# Mutating a minibinder against a Leptotrichiaceae CRM domain-containing protein

The target is a CRM domain-containing protein from Leptotrichiaceae.

Target sequence: MNSKERNFLRKRAHGLEPVVRVGKEGLTDMVIESIKSYIEKNELMKVKLLQNSLEDVNIELINEIETKAKCFFVGSVGKVMIFFKEKRDKNKLGEITKEFIEFKKKWREINE

Starting binder: MFEEELEEIKKGIKKYKKIVEELGVEDEDLRFLYRRLKYAYYYFKESLKKSDESSKELLRARKYALQSYEQFLKRVKEVQ

All structures and binding outcomes here are computed predictions, not measurements.

## Trial 1: p.Tyr39Ser and p.Lys63Glu

Binder Tyr39, on helix 2, rests against target Met1, while Lys63, on helix 3, touches target Ile59 and pairs with Glu60. The double mutant is predicted to outperform the starting design and becomes the running best. Ser39 keeps Met1 and hydrogen-bonds to target Arg6 through both side chain and backbone. Glu63 keeps only Ile59, and binder Arg60 leaves target Asp56 and Ile59. The bonding to Arg6 may outweigh the lost salt bridges, though neither mutation is tested alone.

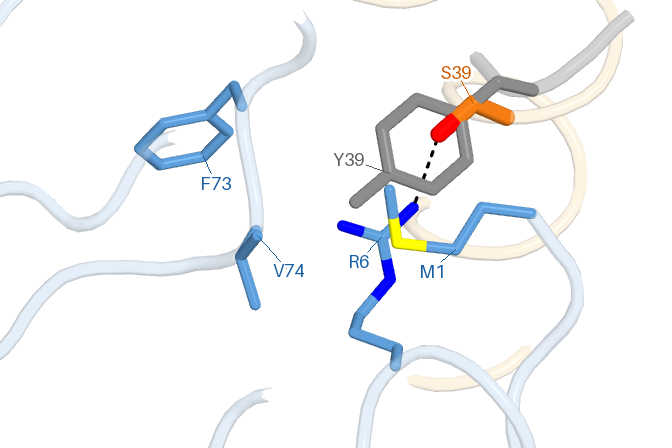
p.Tyr39Ser near target Met1 and Arg6, with the old side chain gray, the new one orange and target residues blue. Dashes in these pictures mark polar contacts in a single prediction; the text follows the consensus of the predictions, so the two can differ.

## Trial 2: p.Tyr42Gln and p.Glu46Tyr

On binder helix 2, Tyr42 contacts target Asn2, and Glu46 meets target Ser3 and forms a salt bridge with Arg10. Once both mutations are made, the predicted interaction is weakened. The new residues still reach Asn2 and Ser3, but neutral Tyr46 cannot keep the bridge. That may be the cost, even though binder Glu57 picks up Arg10.

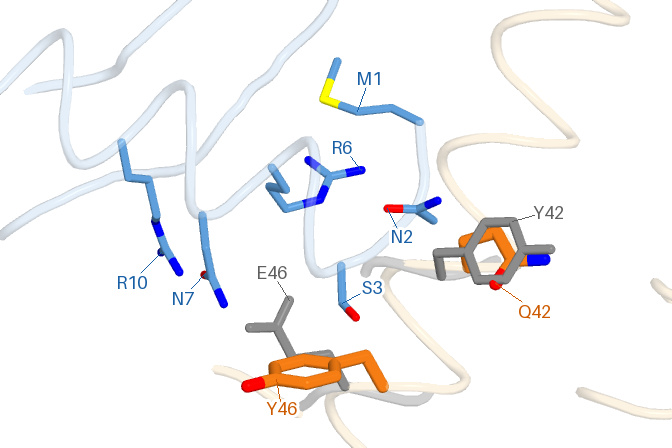
p.Tyr42Gln and p.Glu46Tyr beside target Asn2, Ser3 and Arg10.

## Trial 3: p.Ser39Ala and p.Glu46Leu

Binder Ser39 and Glu46 engage target Arg6 and Arg10, respectively. After these mutations, the binder is expected to show a large loss in affinity relative to the running best. No reliable binding mode emerges, so there are no new contacts to inspect. Plausibly, nonpolar side chains leave both arginines short of polar partners.

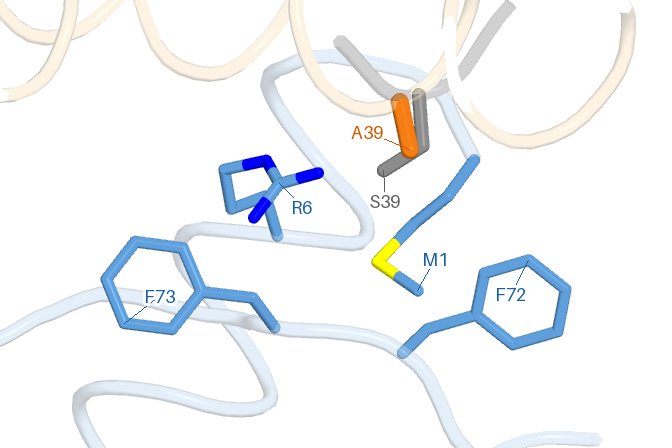
p.Ser39Ala with target Met1 and Arg6.

## Trial 4: p.Arg35Ile and p.Tyr42Gln

Arg35, on binder helix 2, lies against target Phe72 and pairs with Glu86, close to the like charge of Arg88. Binder Tyr42 touches target Asn2. Set against the running best, this pair is predicted to underperform. Ile35 keeps Phe72 without the salt bridge, and Gln42 only grazes target Met1 and Asn2. Both variants carrying Gln42 fall behind, which suggests, without isolating it, that the tyrosine ring is useful.

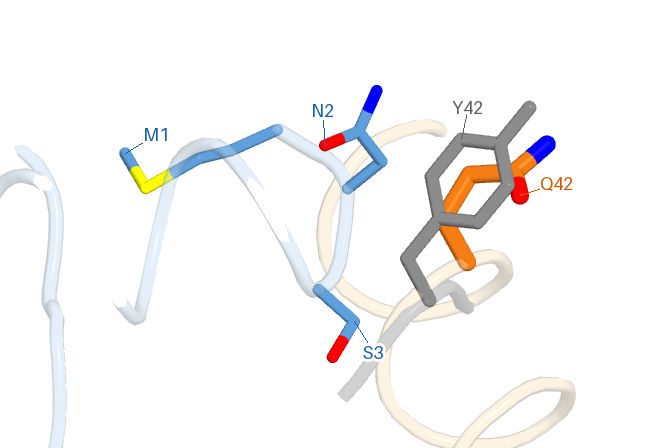
p.Tyr42Gln near target Met1, Asn2 and Ser3.

## Trial 5: p.Ser39Tyr and p.Glu63Arg

Binder Ser39 contacts target Met1 and Arg6, and binder Glu63 leans on target Ile59. With both replaced, the modelled interaction is severely undermined. The binder cannot be placed with confidence. Losing the serine's bonding may contribute, but the similar starting design does dock with Tyr39 and Lys63, so the size of the drop is unexplained.

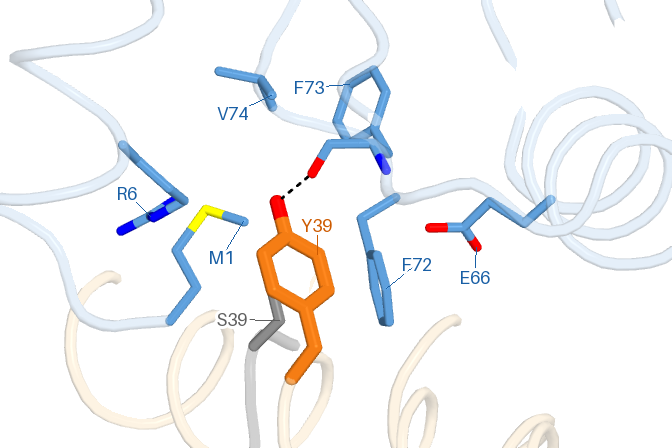
p.Ser39Tyr among target Met1, Arg6, Phe72 and Phe73.

## Trial 6: p.Lys17Ile

Lys17, on binder helix 1, has no lasting contact with the target. After p.Lys17Ile, predicted affinity is about level with the running best, which stays unchanged. Ile17 finds no steady partner either, consistent with a position outside the interface.

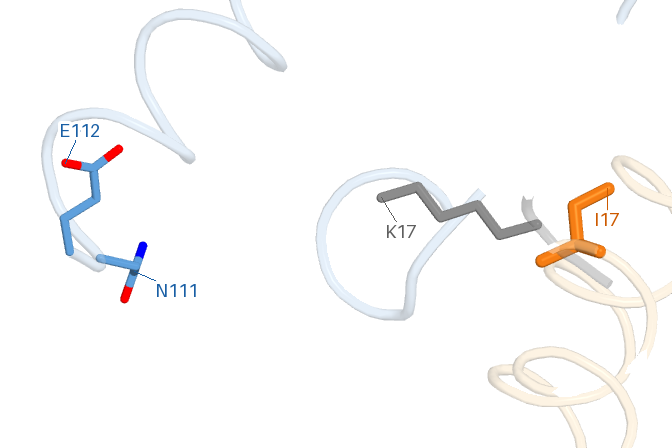
p.Lys17Ile shown with target Asn111 and Glu112.

## Trial 7: p.Arg36Gln and p.Gln71Arg

Arg36, on binder helix 2, forms a salt bridge with target Glu66, touches Phe72 and hydrogen-bonds to Asn63. Gln71, on binder helix 3, also bonds to Asn63. The variant is predicted to fall short of the running best. Arg71 holds on to Asn63, but Gln36 contacts only Glu66, with a hydrogen bond replacing the ion pair. That acidic site probably prefers a positive partner.

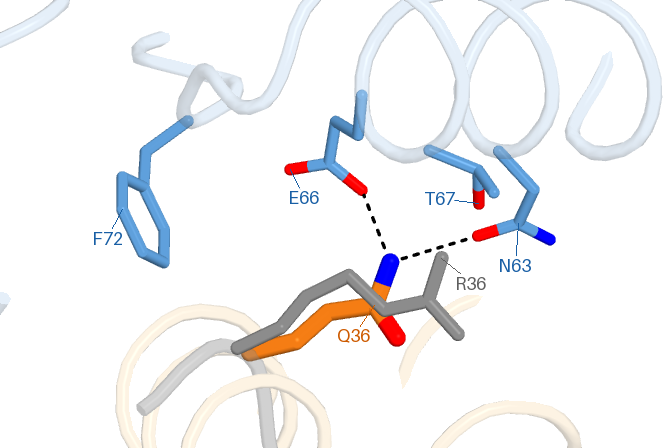
p.Arg36Gln facing target Asn63, Glu66 and Phe72.

## Trial 8: p.Tyr42Asn and p.Tyr43Glu

Binder Tyr42 covers target Asn2, and its neighbour Tyr43 lies against target Arg6 and Phe73. Once both are mutated, the computed interaction is weaker. No dependable arrangement of the complex is found. Removing adjacent rings likely costs packing surface that smaller polar side chains cannot supply.

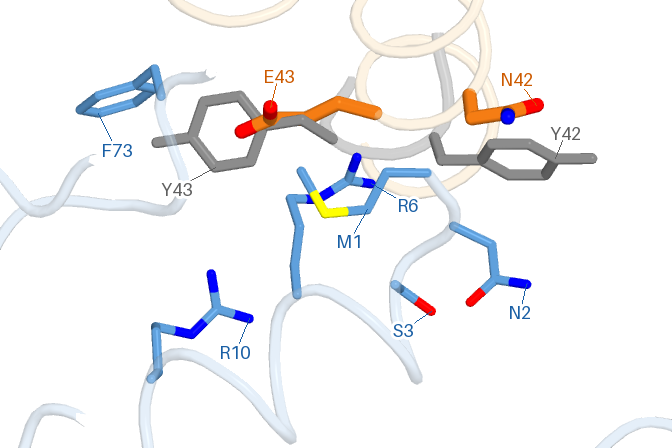
p.Tyr43Glu and p.Tyr42Asn with target Asn2, Arg6 and Phe73.

## Trial 9: p.Glu63Phe

Binder Glu63 touches only target Ile59. After p.Glu63Phe, the binder is expected to lose affinity relative to the running best. Phe63 meets the same isoleucine and nothing more, while binder Arg36 slips off target Phe72. Extra hydrophobic bulk seems to buy nothing here, though the contacts do not fully explain the loss.

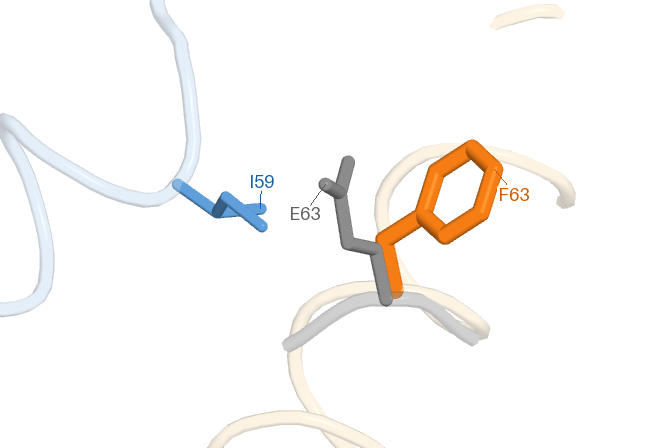
p.Glu63Phe beside target Ile59.

## Trial 10: p.Tyr43His and p.Glu63Ala

Binder Tyr43 sits against target Arg6 and Phe73, and binder Glu63 against target Ile59. This combination is predicted to underperform the running best by a wide margin. Its placement on the target is uncertain. Shrinking side chains on both contacting helices may remove too much packing, but their effects cannot be separated.

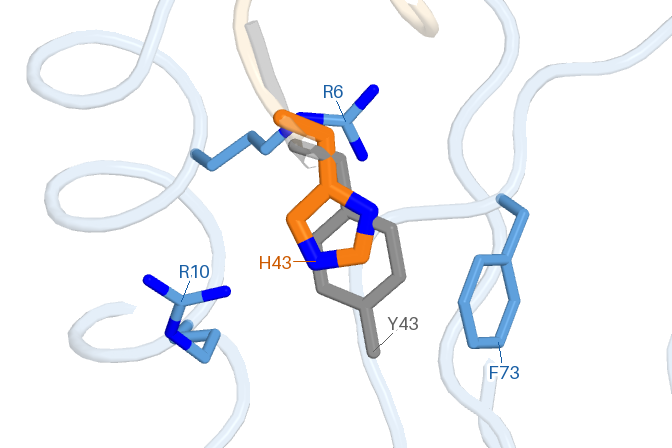
p.Tyr43His near target Arg6, Arg10 and Phe73.

## Trial 11: p.Arg60Phe

In the running best, Arg60 on helix 3 hydrogen-bonds to target Ser76. Once p.Arg60Phe is made, the predicted interaction is strengthened, and the mutation is carried forward. The ring settles against target Asn58, Ile59, Ile62 and Phe73. This largely hydrophobic patch probably suits phenylalanine better than a charged group, enough to offset binder Lys56 losing its salt bridge to target Asp56 and binder Arg36 leaving target Phe72.

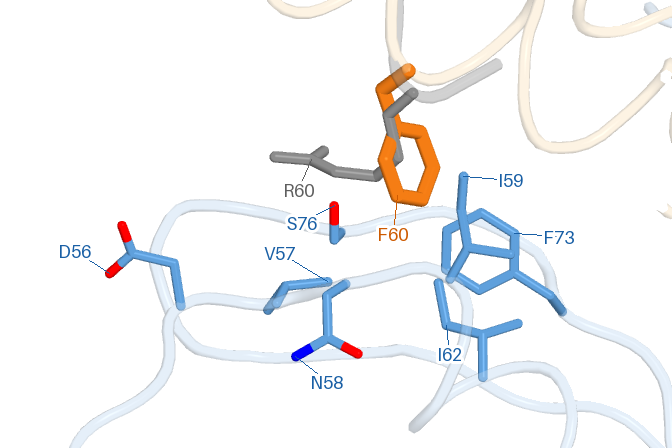
p.Arg60Phe among target Asn58, Ile59, Ile62, Phe73 and Ser76.

## Trial 12: p.Phe32Lys and p.Tyr64Arg

Phe32, on binder helix 2, contacts target Glu66, Thr67, Lys70 and Phe72. Tyr64, on binder helix 3, packs against target Ile59, Ile62, Phe73 and Glu66, hydrogen-bonding to the last. After both mutations, predicted affinity falls far below the running best. No convincing complex forms. Flexible cations are presumably poor substitutes for rings on these nonpolar surfaces, and Lys32 might also repel target Lys70.

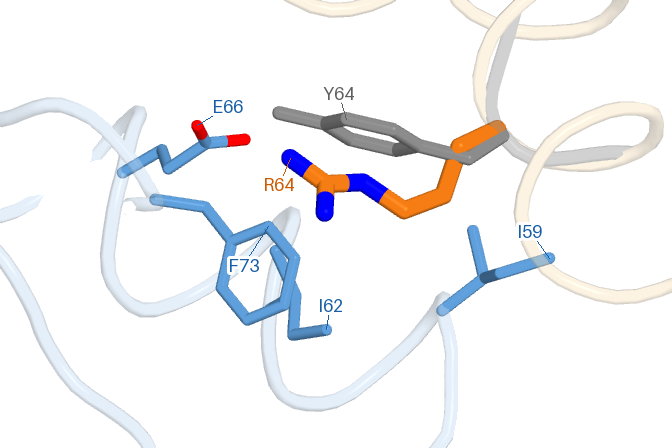
p.Tyr64Arg, with the variant laid onto the earlier design's pose, near target Ile59, Ile62, Glu66 and Phe73.

## Trial 13: p.Arg35Glu and p.Arg36Lys

Binder Arg35 touches target Phe72 and pairs with Glu86; binder Arg36 engages target Asn63 and Glu66. Together the mutations are predicted to outperform the running best, and both are kept. Lys36 preserves the hydrogen bond and salt bridge, while Glu35 retains only Phe72. Binder Phe32 gains target Cys71, and binder Gln67 replaces Gln71 in bonding to Asn63, although binder Phe60 and Tyr64 shed some packing. Less repulsion from target Arg88 could help, but the contacts give no clear explanation.

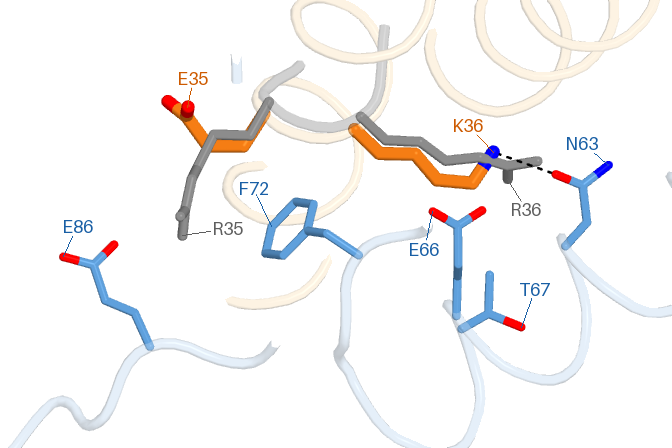
p.Arg36Lys and p.Arg35Glu with target Asn63, Glu66, Phe72 and Glu86.

## Trial 14: p.Tyr64Met

Binder Tyr64 now lies against target Ile62, Glu66 and Phe73, still hydrogen-bonded to Glu66. With p.Tyr64Met in place, the modelled interaction is greatly weakened. Methionine reaches target Ile59 and Phe73 but loses Ile62 and Glu66, and a new bond from binder Gln71 to target Thr67 does not compensate. The site appears to need tyrosine's ring, its hydroxyl or both.

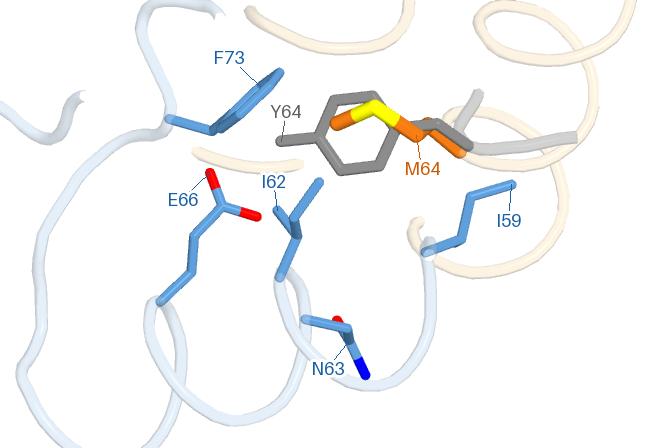
p.Tyr64Met facing target Ile59, Ile62, Glu66 and Phe73.

## Trial 15: p.Gln67Ile

Gln67, on binder helix 3, hydrogen-bonds to target Asn63. After p.Gln67Ile, the binder is expected to show roughly the affinity of the running best, and the mutation is not kept. Ile67 touches target Ile59 instead, and binder Gln71 takes over the Asn63 bond, while binder Lys36 and Tyr64 lose some packing. The gains and losses seem to cancel.

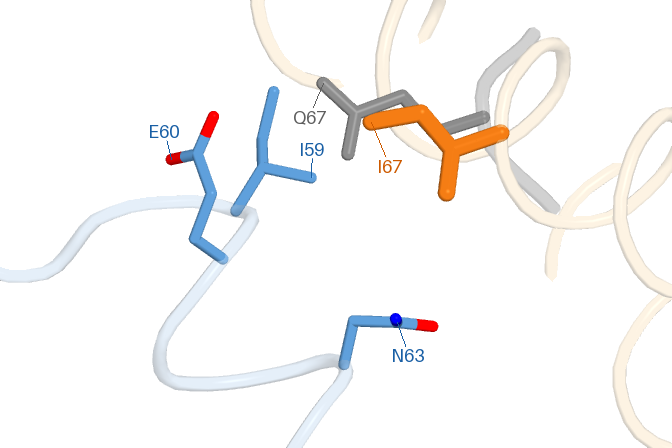
p.Gln67Ile beside target Ile59, Glu60 and Asn63.

## Trial 16: p.Ser39Thr and p.Glu63Gln

Binder Ser39 touches target Met1 and bonds to Arg6, while binder Glu63 contacts target Ile59. These conservative mutations are predicted to underperform the running best. Gln63 keeps Ile59, but Thr39 gives up Arg6 and bonds to the Met1 backbone. The backbone of binder Tyr42 gains a bond to target Ser3. Threonine's extra methyl may upset the fit at Arg6, although losing Glu63's charge could also matter.

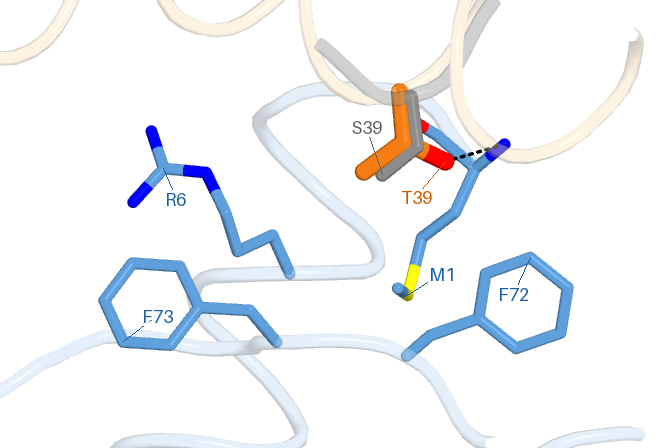
p.Ser39Thr near target Met1 and Arg6.

## Trial 17: p.Phe32His and p.Gln67Ser

Binder Phe32 nestles among target Glu66, Thr67, Lys70, Cys71 and Phe72, and binder Gln67 bonds to target Asn63. Once both mutations are made, the predicted interaction is stronger, giving a new running best. His32 keeps much of the packing and hydrogen-bonds to the backbone of Glu66 and Cys71. Ser67 retains the Asn63 bond, and binder Lys36, Tyr64 and Gln71 gain contact with target Phe72, Ile59 and Asn63, respectively. A polar ring may satisfy exposed backbone groups while the smaller serine allows a closer fit; either could account for the gain.

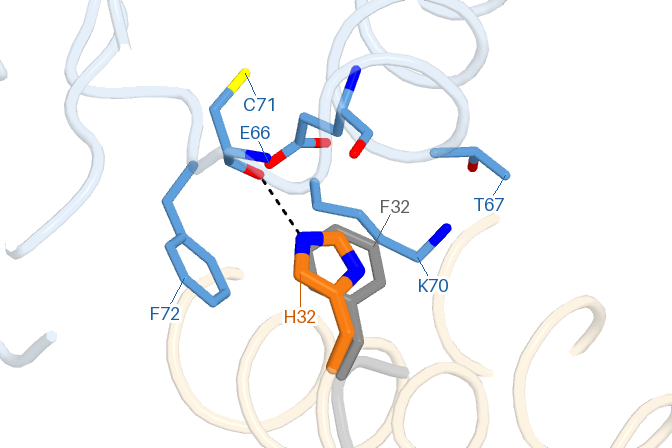
p.Phe32His among target Glu66, Lys70, Cys71 and Phe72.

## Trial 18: p.Tyr43Trp and p.Glu46Asp

At this stage binder Tyr43 touches target Arg6, and binder Glu46 touches target Ser3. After these mutations, predicted affinity is about equal to that of the running best, so neither is adopted. Trp43 adds target Phe73, and Asp46 hydrogen-bonds to the side chain and backbone of Ser3. Binder Lys36 and Tyr64 lose some packing, however, which may offset those additions.

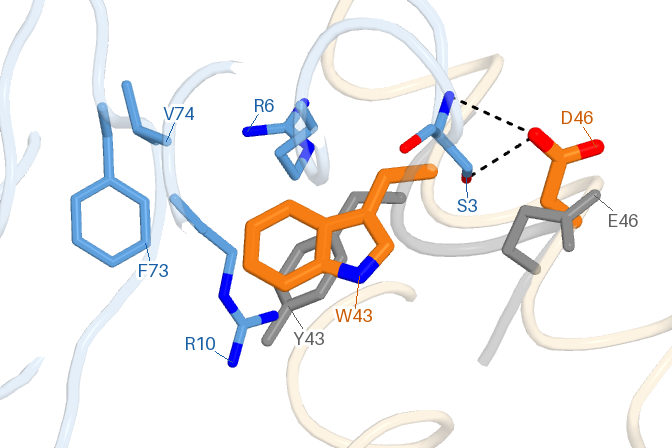
p.Tyr43Trp and p.Glu46Asp with target Ser3, Arg6 and Phe73.

## The final design

The overall best comes from trial 17 and carries p.Phe32His, p.Arg35Glu, p.Arg36Lys, p.Tyr39Ser, p.Arg60Phe, p.Lys63Glu and p.Gln67Ser. It is predicted to bind far better than the starting design, with a confidently modelled interface.

Final binder: MFEEELEEIKKGIKKYKKIVEELGVEDEDLRHLYEKLKSAYYYFKESLKKSDESSKELLFAREYALSSYEQFLKRVKEVQ

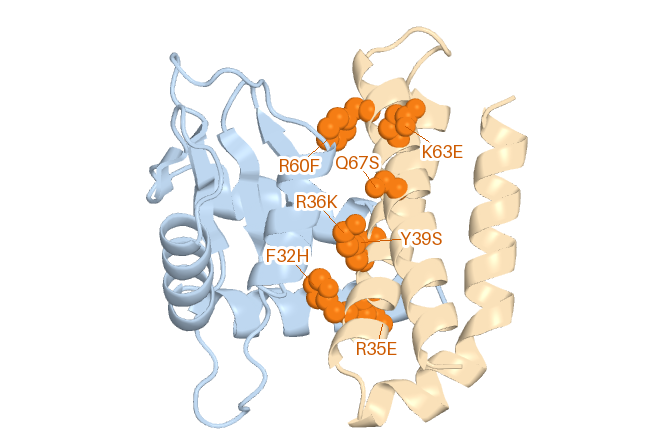
The whole final complex, with the target pale blue, the binder pale orange and side chains that differ from the start as orange spheres.

## What this target wants from a binder

The predictions favor aromatic side chains on helix 3 over target Ile59, Ile62 and Phe73. Single mutations give the clearest evidence: phenylalanine beats arginine at binder position 60, and tyrosine, which also bonds to target Glu66, is far preferable to methionine at 64.

On helix 2, they favor a ring at 32, with histidine able to bond to the target backbone, and a positive charge at 36 opposite target Glu66. Further along, they favor serine at 39 for target Arg6 and aromatic residues at 42 and 43. These preferences come from paired mutations and are less certain.

Around that core, the favored design has binder Asp29 paired with target Lys70, and acidic residues at binder positions 35, 46 and 63. Binder position 67 accepts glutamine, isoleucine or serine, with target Asn63 staying hydrogen-bonded in each case.

The predictions argue against putting cations at binder positions 32 and 64 together, stripping the rings from 42 and 43, or giving up Ser39's bonding to target Arg6. Nor do they reward hydrophobic bulk everywhere: phenylalanine helps at binder position 60, where it covers a nonpolar patch, and hurts at 63, where it reaches nothing new.